Researcher: The target is a bacterial cupin domain-containing protein, and the binder is a 92-residue minibinder.

Target sequence: MEQTPIAIDTSTVEWEERFNEKLGRSLFRKNLFEDGETGMEIRLVRYPAGVVNPWHTHPCAHGMYVLEGTLATNAGAFGPGTFVWFPEGSVMQHGATAEVDVTVLFVTNKPFRIDYVQR

Starting binder: MTKEEFKAVYERFFELARQGRLDEALELLRSQPDVVAQFESPEELESQYLFMAAMLLGRGRGLAQDILQAYLAGDPELARRYFEEALELARQ

Predicted structure:
Amino acid sequence: MEQTPIAIDTSTVEWEERFNEKLGRSLFRKNLFEDGETGMEIRLVRYPAGVVNPWHTHPCAHGMYVLEGTLATNAGAFGPGTFVWFPEGSVMQHGATAEVDVTVLFVTNKPFRIDYVQR
Amino acid sequence: MTKEEFKAVYERFFELARQGRLDEALELLRSQPDVVAQFESPEELESQYLFMAAMLLGRGRGLAQDILQAYLAGDPELARRYFEEALELARQ
């Protein structure tokens, strides 16, 4: 097992565009780490100004630490330095504000997947 | 549809919705087969787009949760009324 720290200079990682037809816009991400044993994923994620996810759920819990901009959520709008935790199975309600991009450090507790809310 | 065409529909919807031209905004969505195909029903499509628009309305953002709950309760007319309230709050 690897016992030394893994360090990644995120300025050396390229943004990957992820287009979503439900919202007609893209999110951008930098994949930083995945734990092969648990499936935990760590990314930077950027929502361009004016981009909000459609509501949905995930099979995993996850957190977002705001690095830049403002994260809009159903619990409020949060600036840099705020960490927001979304419990497993919660209905996701977040995105950028209309005015500025938001960038977060995104962490999951297991493999990340999107489940759409059924009525 | 291309990525650029999807983006144009989303942006035009947002513009119409912010202006309070909801009948035009919703008809735009319904007239786009590739957009319609992304959703389970016309009610989901419309309520999702109103939800996303409300999340962007500053003071009105708090009503996005009410839009979601109205949709889950099977009341798309109430979801639309919450969006209209969100728009009114954002204009104050």

Where do they meet?

Modeller: On target strands and loops that include a charged stretch from Glu17 to Arg25, a largely nonpolar patch from Gly50 to Trp55, and nearby Gln93 and Arg119. Every structure and binding outcome here is computed rather than measured. Each trial changes the best design so far, and only improvements carry forward.

Researcher: How does p.Phe6Asn stack up against the starting design?

Modeller: Far behind in predicted binding. In the binder's first helix, Phe6 rests against target Phe19 and Glu21, whereas Asn6 only grazes target Phe19 and Gly24. Asparagine is probably too short to cover that surface.

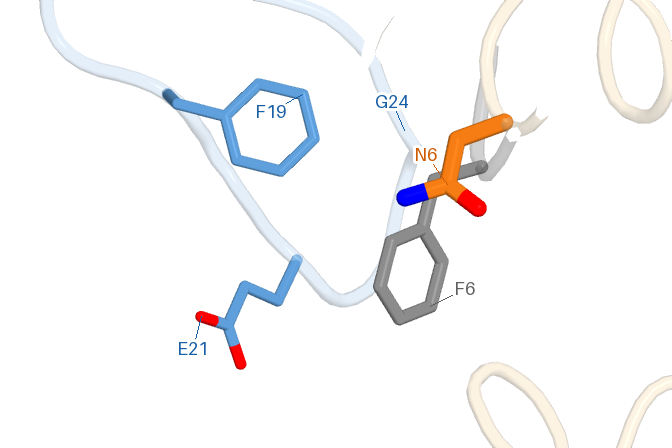
Position 6 in p.Phe6Asn near target Phe19, Glu21 and Gly24, with the old side chain gray, the new one orange and target residues blue. Each close-up shows one of several predicted models, with close polar atoms joined by dashes; only those that persist from model to model count as bonds in the text.

Researcher: Is p.Lys7Glu worse at binding?

Modeller: No, it is predicted to be better, and becomes the best design so far. Both side chains lie against target Arg25. Glutamate removes the like-charge pairing there, which may help, though it creates another with target Glu17. Binder Glu44 also gains a salt bridge to target Lys22, and binder Leu68 reaches target Val91.

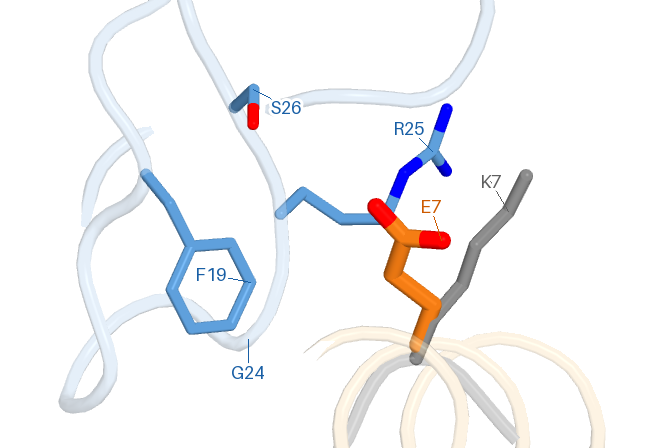
The p.Lys7Glu substitution beside target Phe19, Gly24 and Arg25.

Researcher: Describe the change in affinity from p.Lys3Glu/p.Glu7Lys/p.Gln48Tyr.

Modeller: Predicted affinity falls sharply, and no reliable complex emerges. Binder Lys3 had a salt bridge to target Glu17, which glutamate would likely repel. Gln48, in the fourth helix, had touched target Pro54 and Trp55 and hydrogen-bonded to the Trp55 backbone. No single substitution can be blamed.

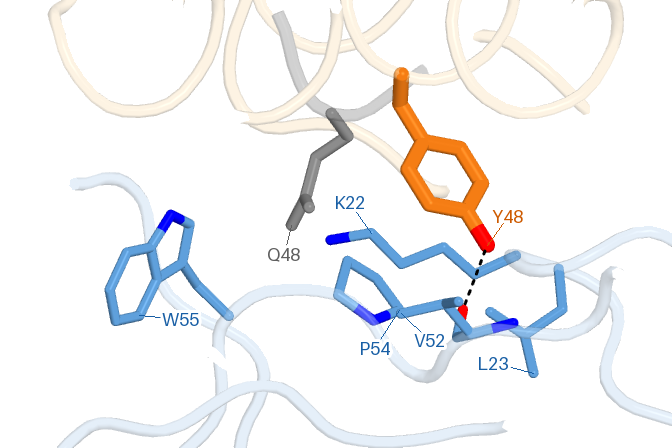
The p.Gln48Tyr substitution near target Lys22, Pro54 and Trp55.

Researcher: Should p.Glu40Leu be considered a gain-of-binding variant?

Modeller: No, the prediction is a large loss. Glu40, in a binder loop, hydrogen-bonds to target Gln118. Leucine's side chain cannot do that and finds no lasting contact. Binder Tyr10 also loses its hydrogen bond to the target's Val52 backbone.

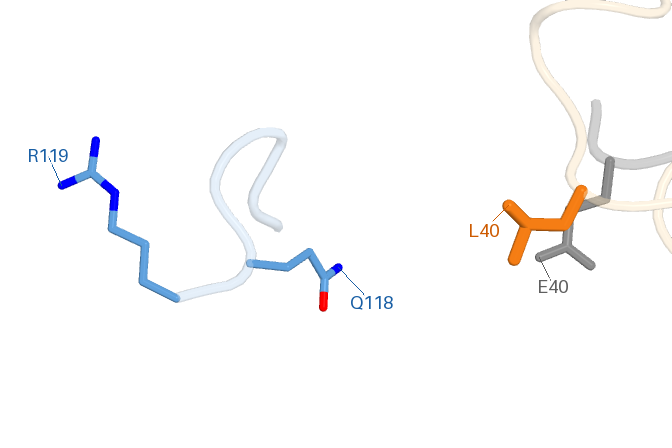
The p.Glu40Leu substitution near target Gln118 and Arg119.

Researcher: Characterise the effect of p.Gln48Arg/p.Met52Phe/p.Leu72Trp.

Modeller: Very unfavourable in the prediction, with no trustworthy placement of the binder. Its Met52 had nestled against target Val52, Asn53 and Pro54, next to Gln48's contacts, while its Leu72 only skimmed target Val117 and Arg119. All the replacements are bulkier, so crowding is plausible but unproven.

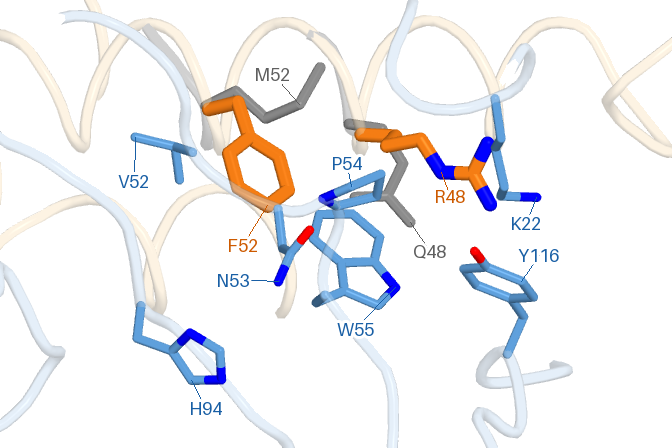
The p.Gln48Arg/p.Met52Phe substitutions, laid onto the earlier design's pose, near target Val52, Asn53, Pro54 and Trp55.

Researcher: How does p.Gln48Asn/p.Arg61Lys compare with the best design so far?

Modeller: It is predicted to trail by a long way. Asn48 keeps glutamine's contacts. In the fifth helix, Arg61 had leaned on target Ala72, while Lys61 just brushes target Ala77. Binder Tyr10 gains target Gly24 but loses the Val52 bond. These modest shifts don't clearly explain so large a drop.

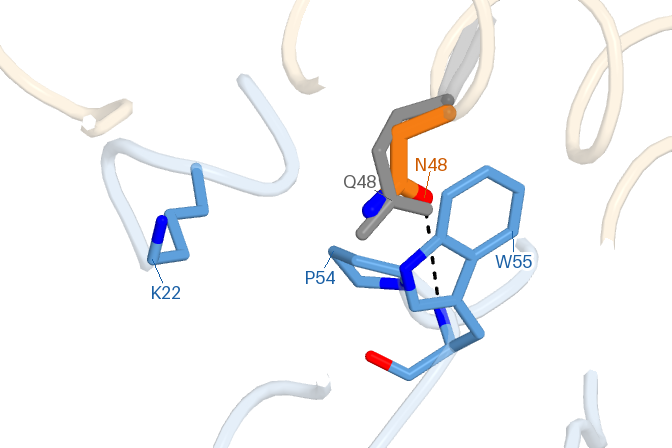
The p.Gln48Asn substitution near target Lys22, Pro54 and Trp55.

Researcher: Is p.Gln48Phe/p.Tyr71Phe a weaker binder?

Modeller: Yes, much weaker by prediction. Phe48 touches target Lys22, Leu23, Pro54 and Tyr116, but gives up Trp55 and its backbone hydrogen bond. In the fifth helix, Tyr71 had contacted target Trp55 and Arg119, while Phe71 scarcely reaches Arg119. Losing hold of Trp55 may be the cost, though either substitution could be responsible.

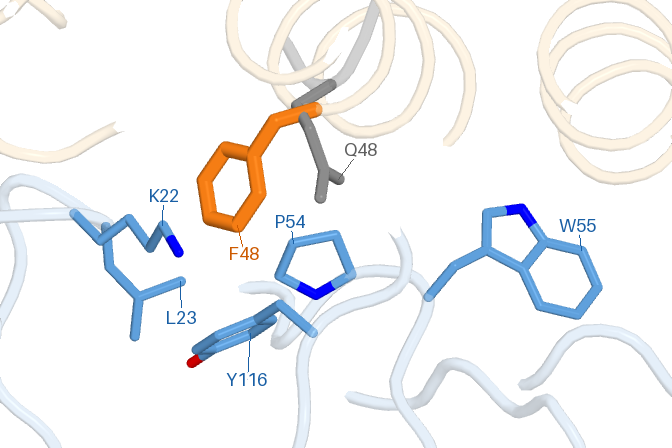
The p.Gln48Phe substitution among target Lys22, Leu23, Pro54, Trp55 and Tyr116.

Researcher: What happens to affinity with p.Leu56Phe?

Modeller: Predicted affinity drops steeply. Leu56, in the fourth helix, sits against target Gly50, Val52 and Thr97, and phenylalanine adds Val51 and Ala98. Binder Glu11 gains a salt bridge to target Arg25, but binder Glu7 leaves Arg25 and Tyr10 loses the Val52 bond. The ring may be pushing the binder out of position.

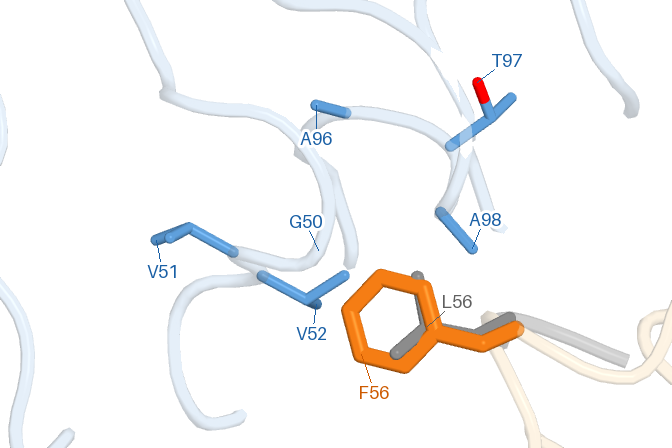
The p.Leu56Phe substitution against target Gly50, Val51, Val52, Thr97 and Ala98.

Researcher: Does p.Phe14Gln/p.Gln65His count as a gain in binding?

Modeller: Yes, it is predicted to gain, and becomes the best design so far. In the first helix, Phe14 hardly touched target Gly50, and Gln14 has no steady partner. In the fifth, His65 keeps glutamine's hydrogen bond to target Gln93. Binder Met55 newly meets target His94, so the fit may be snugger, but neither substitution can claim the credit.

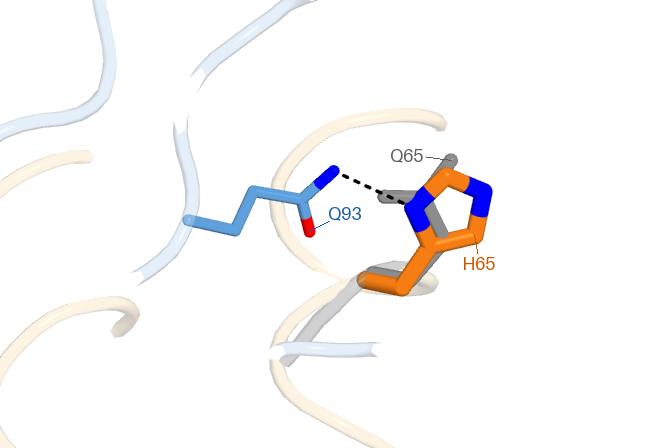
The p.Gln65His substitution beside target Gln93.

Researcher: What is the effect of p.Glu11Arg/p.Phe39Trp/p.Glu44Asp?

Modeller: Predicted binding suffers badly, and the binder's position becomes uncertain. Its Glu11 had a salt bridge to target Arg25, which arginine would likely repel. Binder Phe39 had rested on target Lys22, and Glu44 had paired with that lysine's charge. A bigger ring or shorter acid could disturb this, but the effects cannot be separated.

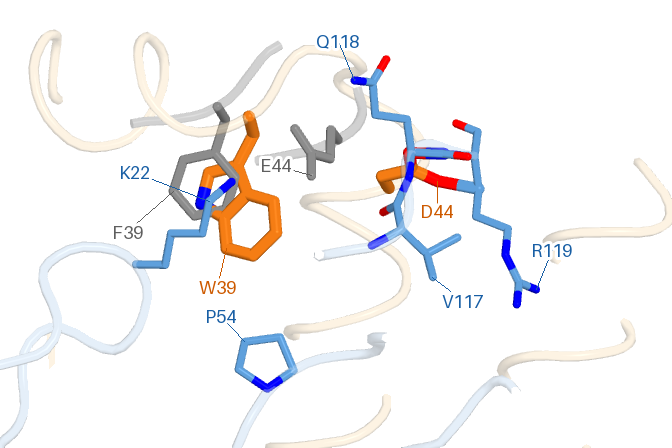
The p.Phe39Trp/p.Glu44Asp substitutions near target Lys22, Pro54 and Gln118.

Researcher: Where does p.Glu11Asp/p.Phe51Leu stand against the best design so far?

Modeller: Behind it in predicted binding. Asp11 keeps the salt bridge to target Arg25. In the fourth helix, Phe51 had covered target Trp55 and Gln93, whereas Leu51 rests on Trp55 and bonds to Gln93 through its own backbone. Binder His65 loses its Gln93 bond, Met52 loses target Val52, and Met55 trades target His94 for Gln93. The ring may support this cluster, though it isn't tested alone.

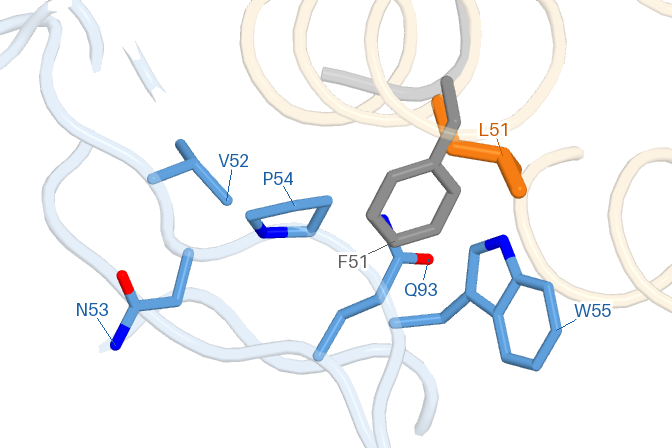
The p.Phe51Leu substitution near target Pro54, Trp55 and Gln93.

Researcher: Is p.Lys3Arg/p.Leu72Asn worse at binding?

Modeller: Yes, it is predicted to be far worse. Arg3 preserves lysine's salt bridge to target Glu17 and contact with Phe19. Asn72 loses leucine's faint contacts with target Val117 through Arg119. Binder Glu7 also leaves target Arg25, and Met52 replaces Tyr10 against target Leu23. The contacts leave the cause unclear.

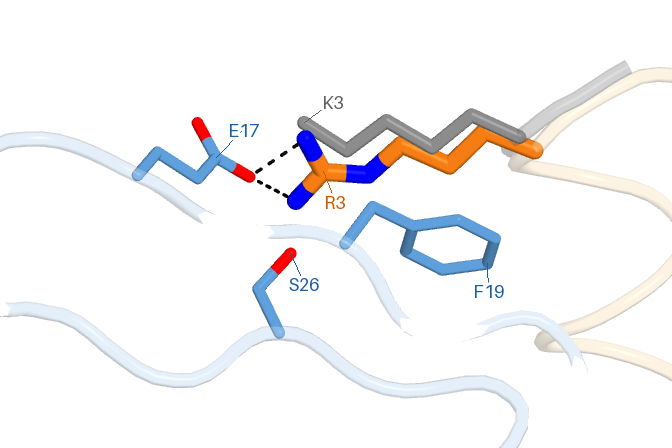
The p.Lys3Arg substitution beside target Glu17 and Phe19.

Researcher: Describe what p.Tyr49Leu does to affinity.

Modeller: Predicted affinity falls a long way. Tyr49, in the fourth helix, only lightly touches target Lys22 and Leu23, and leucine loses even that. Binder Tyr10 shifts too, leaving target Arg25 and trading its hydrogen bond to the target's Gly50 backbone for one to Glu21. Tyr49 may therefore help position the first helix.

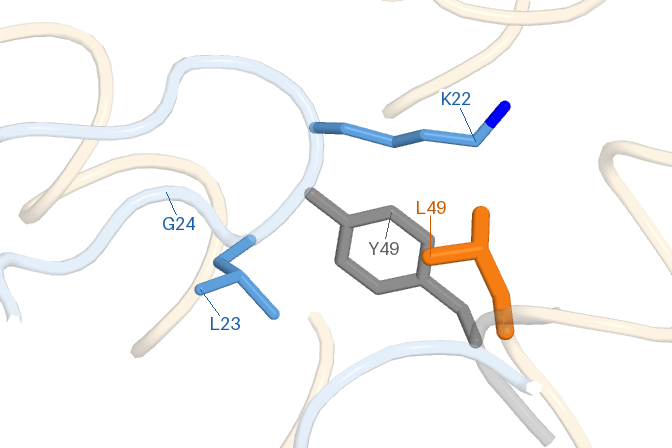
The p.Tyr49Leu substitution near target Lys22, Leu23 and Gly24.

Researcher: Should p.Phe6Arg/p.Glu7Lys/p.Tyr71Phe be considered a gain?

Modeller: Yes, predicted binding improves, making this the best design so far. Arg6 retains phenylalanine's contact with target Phe19, reaches Gly24, and forms a salt bridge and hydrogen bond with Glu21, the latter to its backbone. Its long stem and charged tip plausibly offer what asparagine could not, though it isn't tested alone.

Lys7 restores the like-charge pairing with target Arg25, so the earlier glutamate is dispensable here. Phe71 keeps target Trp55 and Arg119 but loses the backbone bond to Arg119. Binder Tyr49 and Met52 both gain contact with target Leu23.

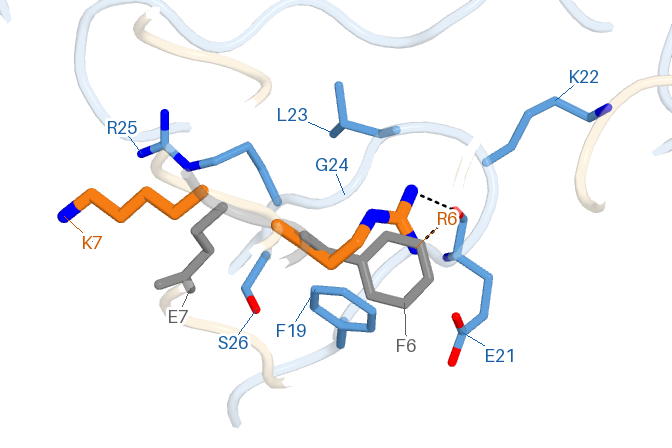
The p.Phe6Arg/p.Glu7Lys substitutions near target Phe19, Glu21, Gly24 and Arg25.

Researcher: Characterise the effect of p.Phe71His.

Modeller: Unfavourable, as predicted binding weakens. His71 still touches target Trp55 and Arg119 and adds a backbone hydrogen bond to Arg119, but binder His65 stops resting against target Gln93. A smaller, more polar ring may suit the tryptophan less well.

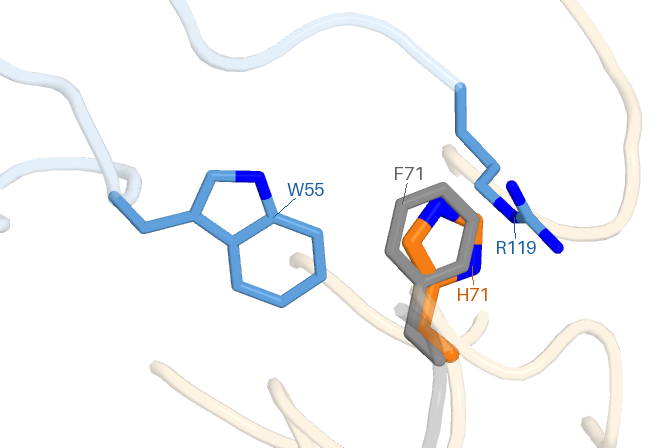
The p.Phe71His substitution beside target Trp55 and Arg119.

Researcher: How does p.Lys3Arg/p.Lys7Arg/p.Phe71Trp stack up?

Modeller: Behind the best design so far in predicted binding. Arg3 keeps lysine's contacts. Arg7 stays on target Arg25 and adds a backbone-to-backbone hydrogen bond with Gly24. Trp71 keeps target Trp55 and bonds to Arg119 through its own backbone. However, binder Glu44 loses its salt bridge to target Lys22, which may outweigh those additions.

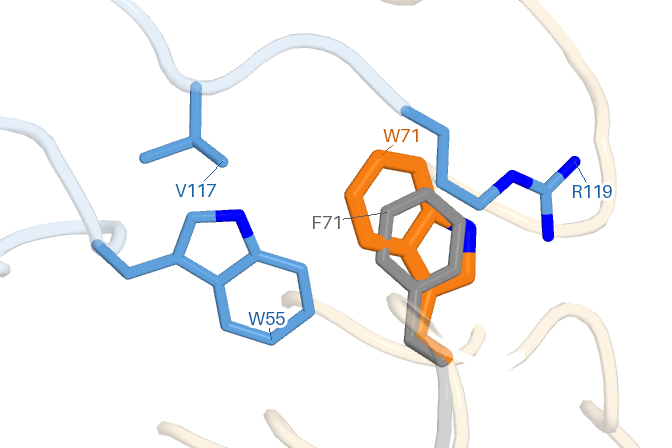
The p.Phe71Trp substitution near target Trp55, Val117 and Arg119.

Researcher: Which design is best overall?

Modeller: The one carrying p.Phe6Arg/p.Phe14Gln/p.Gln65His/p.Tyr71Phe relative to the start, with position 7 back to lysine. It is predicted to bind far better than the starting design, with a confidently modelled interface.

Final binder: MTKEERKAVYERFQELARQGRLDEALELLRSQPDVVAQFESPEELESQYLFMAAMLLGRGRGLAHDILQAFLAGDPELARRYFEEALELARQ

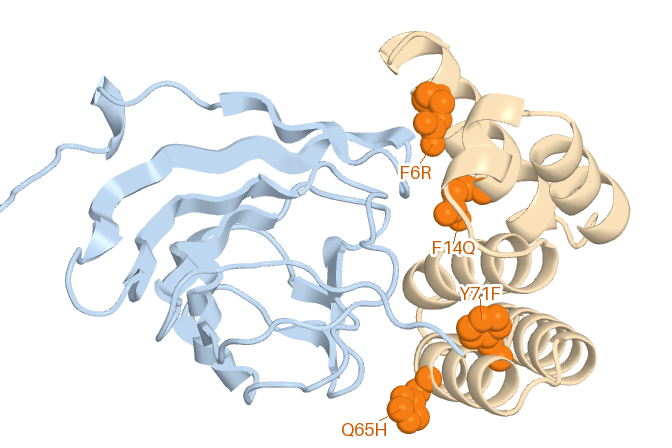
The whole final complex, with the target pale blue, the binder pale orange and side chains that differ from the start as orange spheres.

Researcher: What does this target want from a binder?

Modeller: Along its charged stretch, the predictions favor complementary partners: binder Lys3 for target Glu17, Arg6 for Glu21 and Phe19, Glu11 for Arg25, and Glu44 with Phe39 for Lys22. Position 7 accepts either charge, depending on its neighbours. Binder Tyr10 and Tyr49 supply hydrogen bonds to the target's backbone, and Glu40 is worth keeping polar.

Around target Val52, they favor the nonpolar, non-aromatic binder residues Met52, Met55 and Leu56. Target Trp55 is served by binder Gln48, Phe51, Leu68 and Phe71, and target Gln93 by binder His65.

They argue against asparagine at binder position 6, phenylalanine at 56, leucine at 40 or 49, and histidine at 71. Every variant replacing Gln48 also fares far worse, though always alongside other substitutions. Extra contacts at one position are a poor guide when established ones slip elsewhere.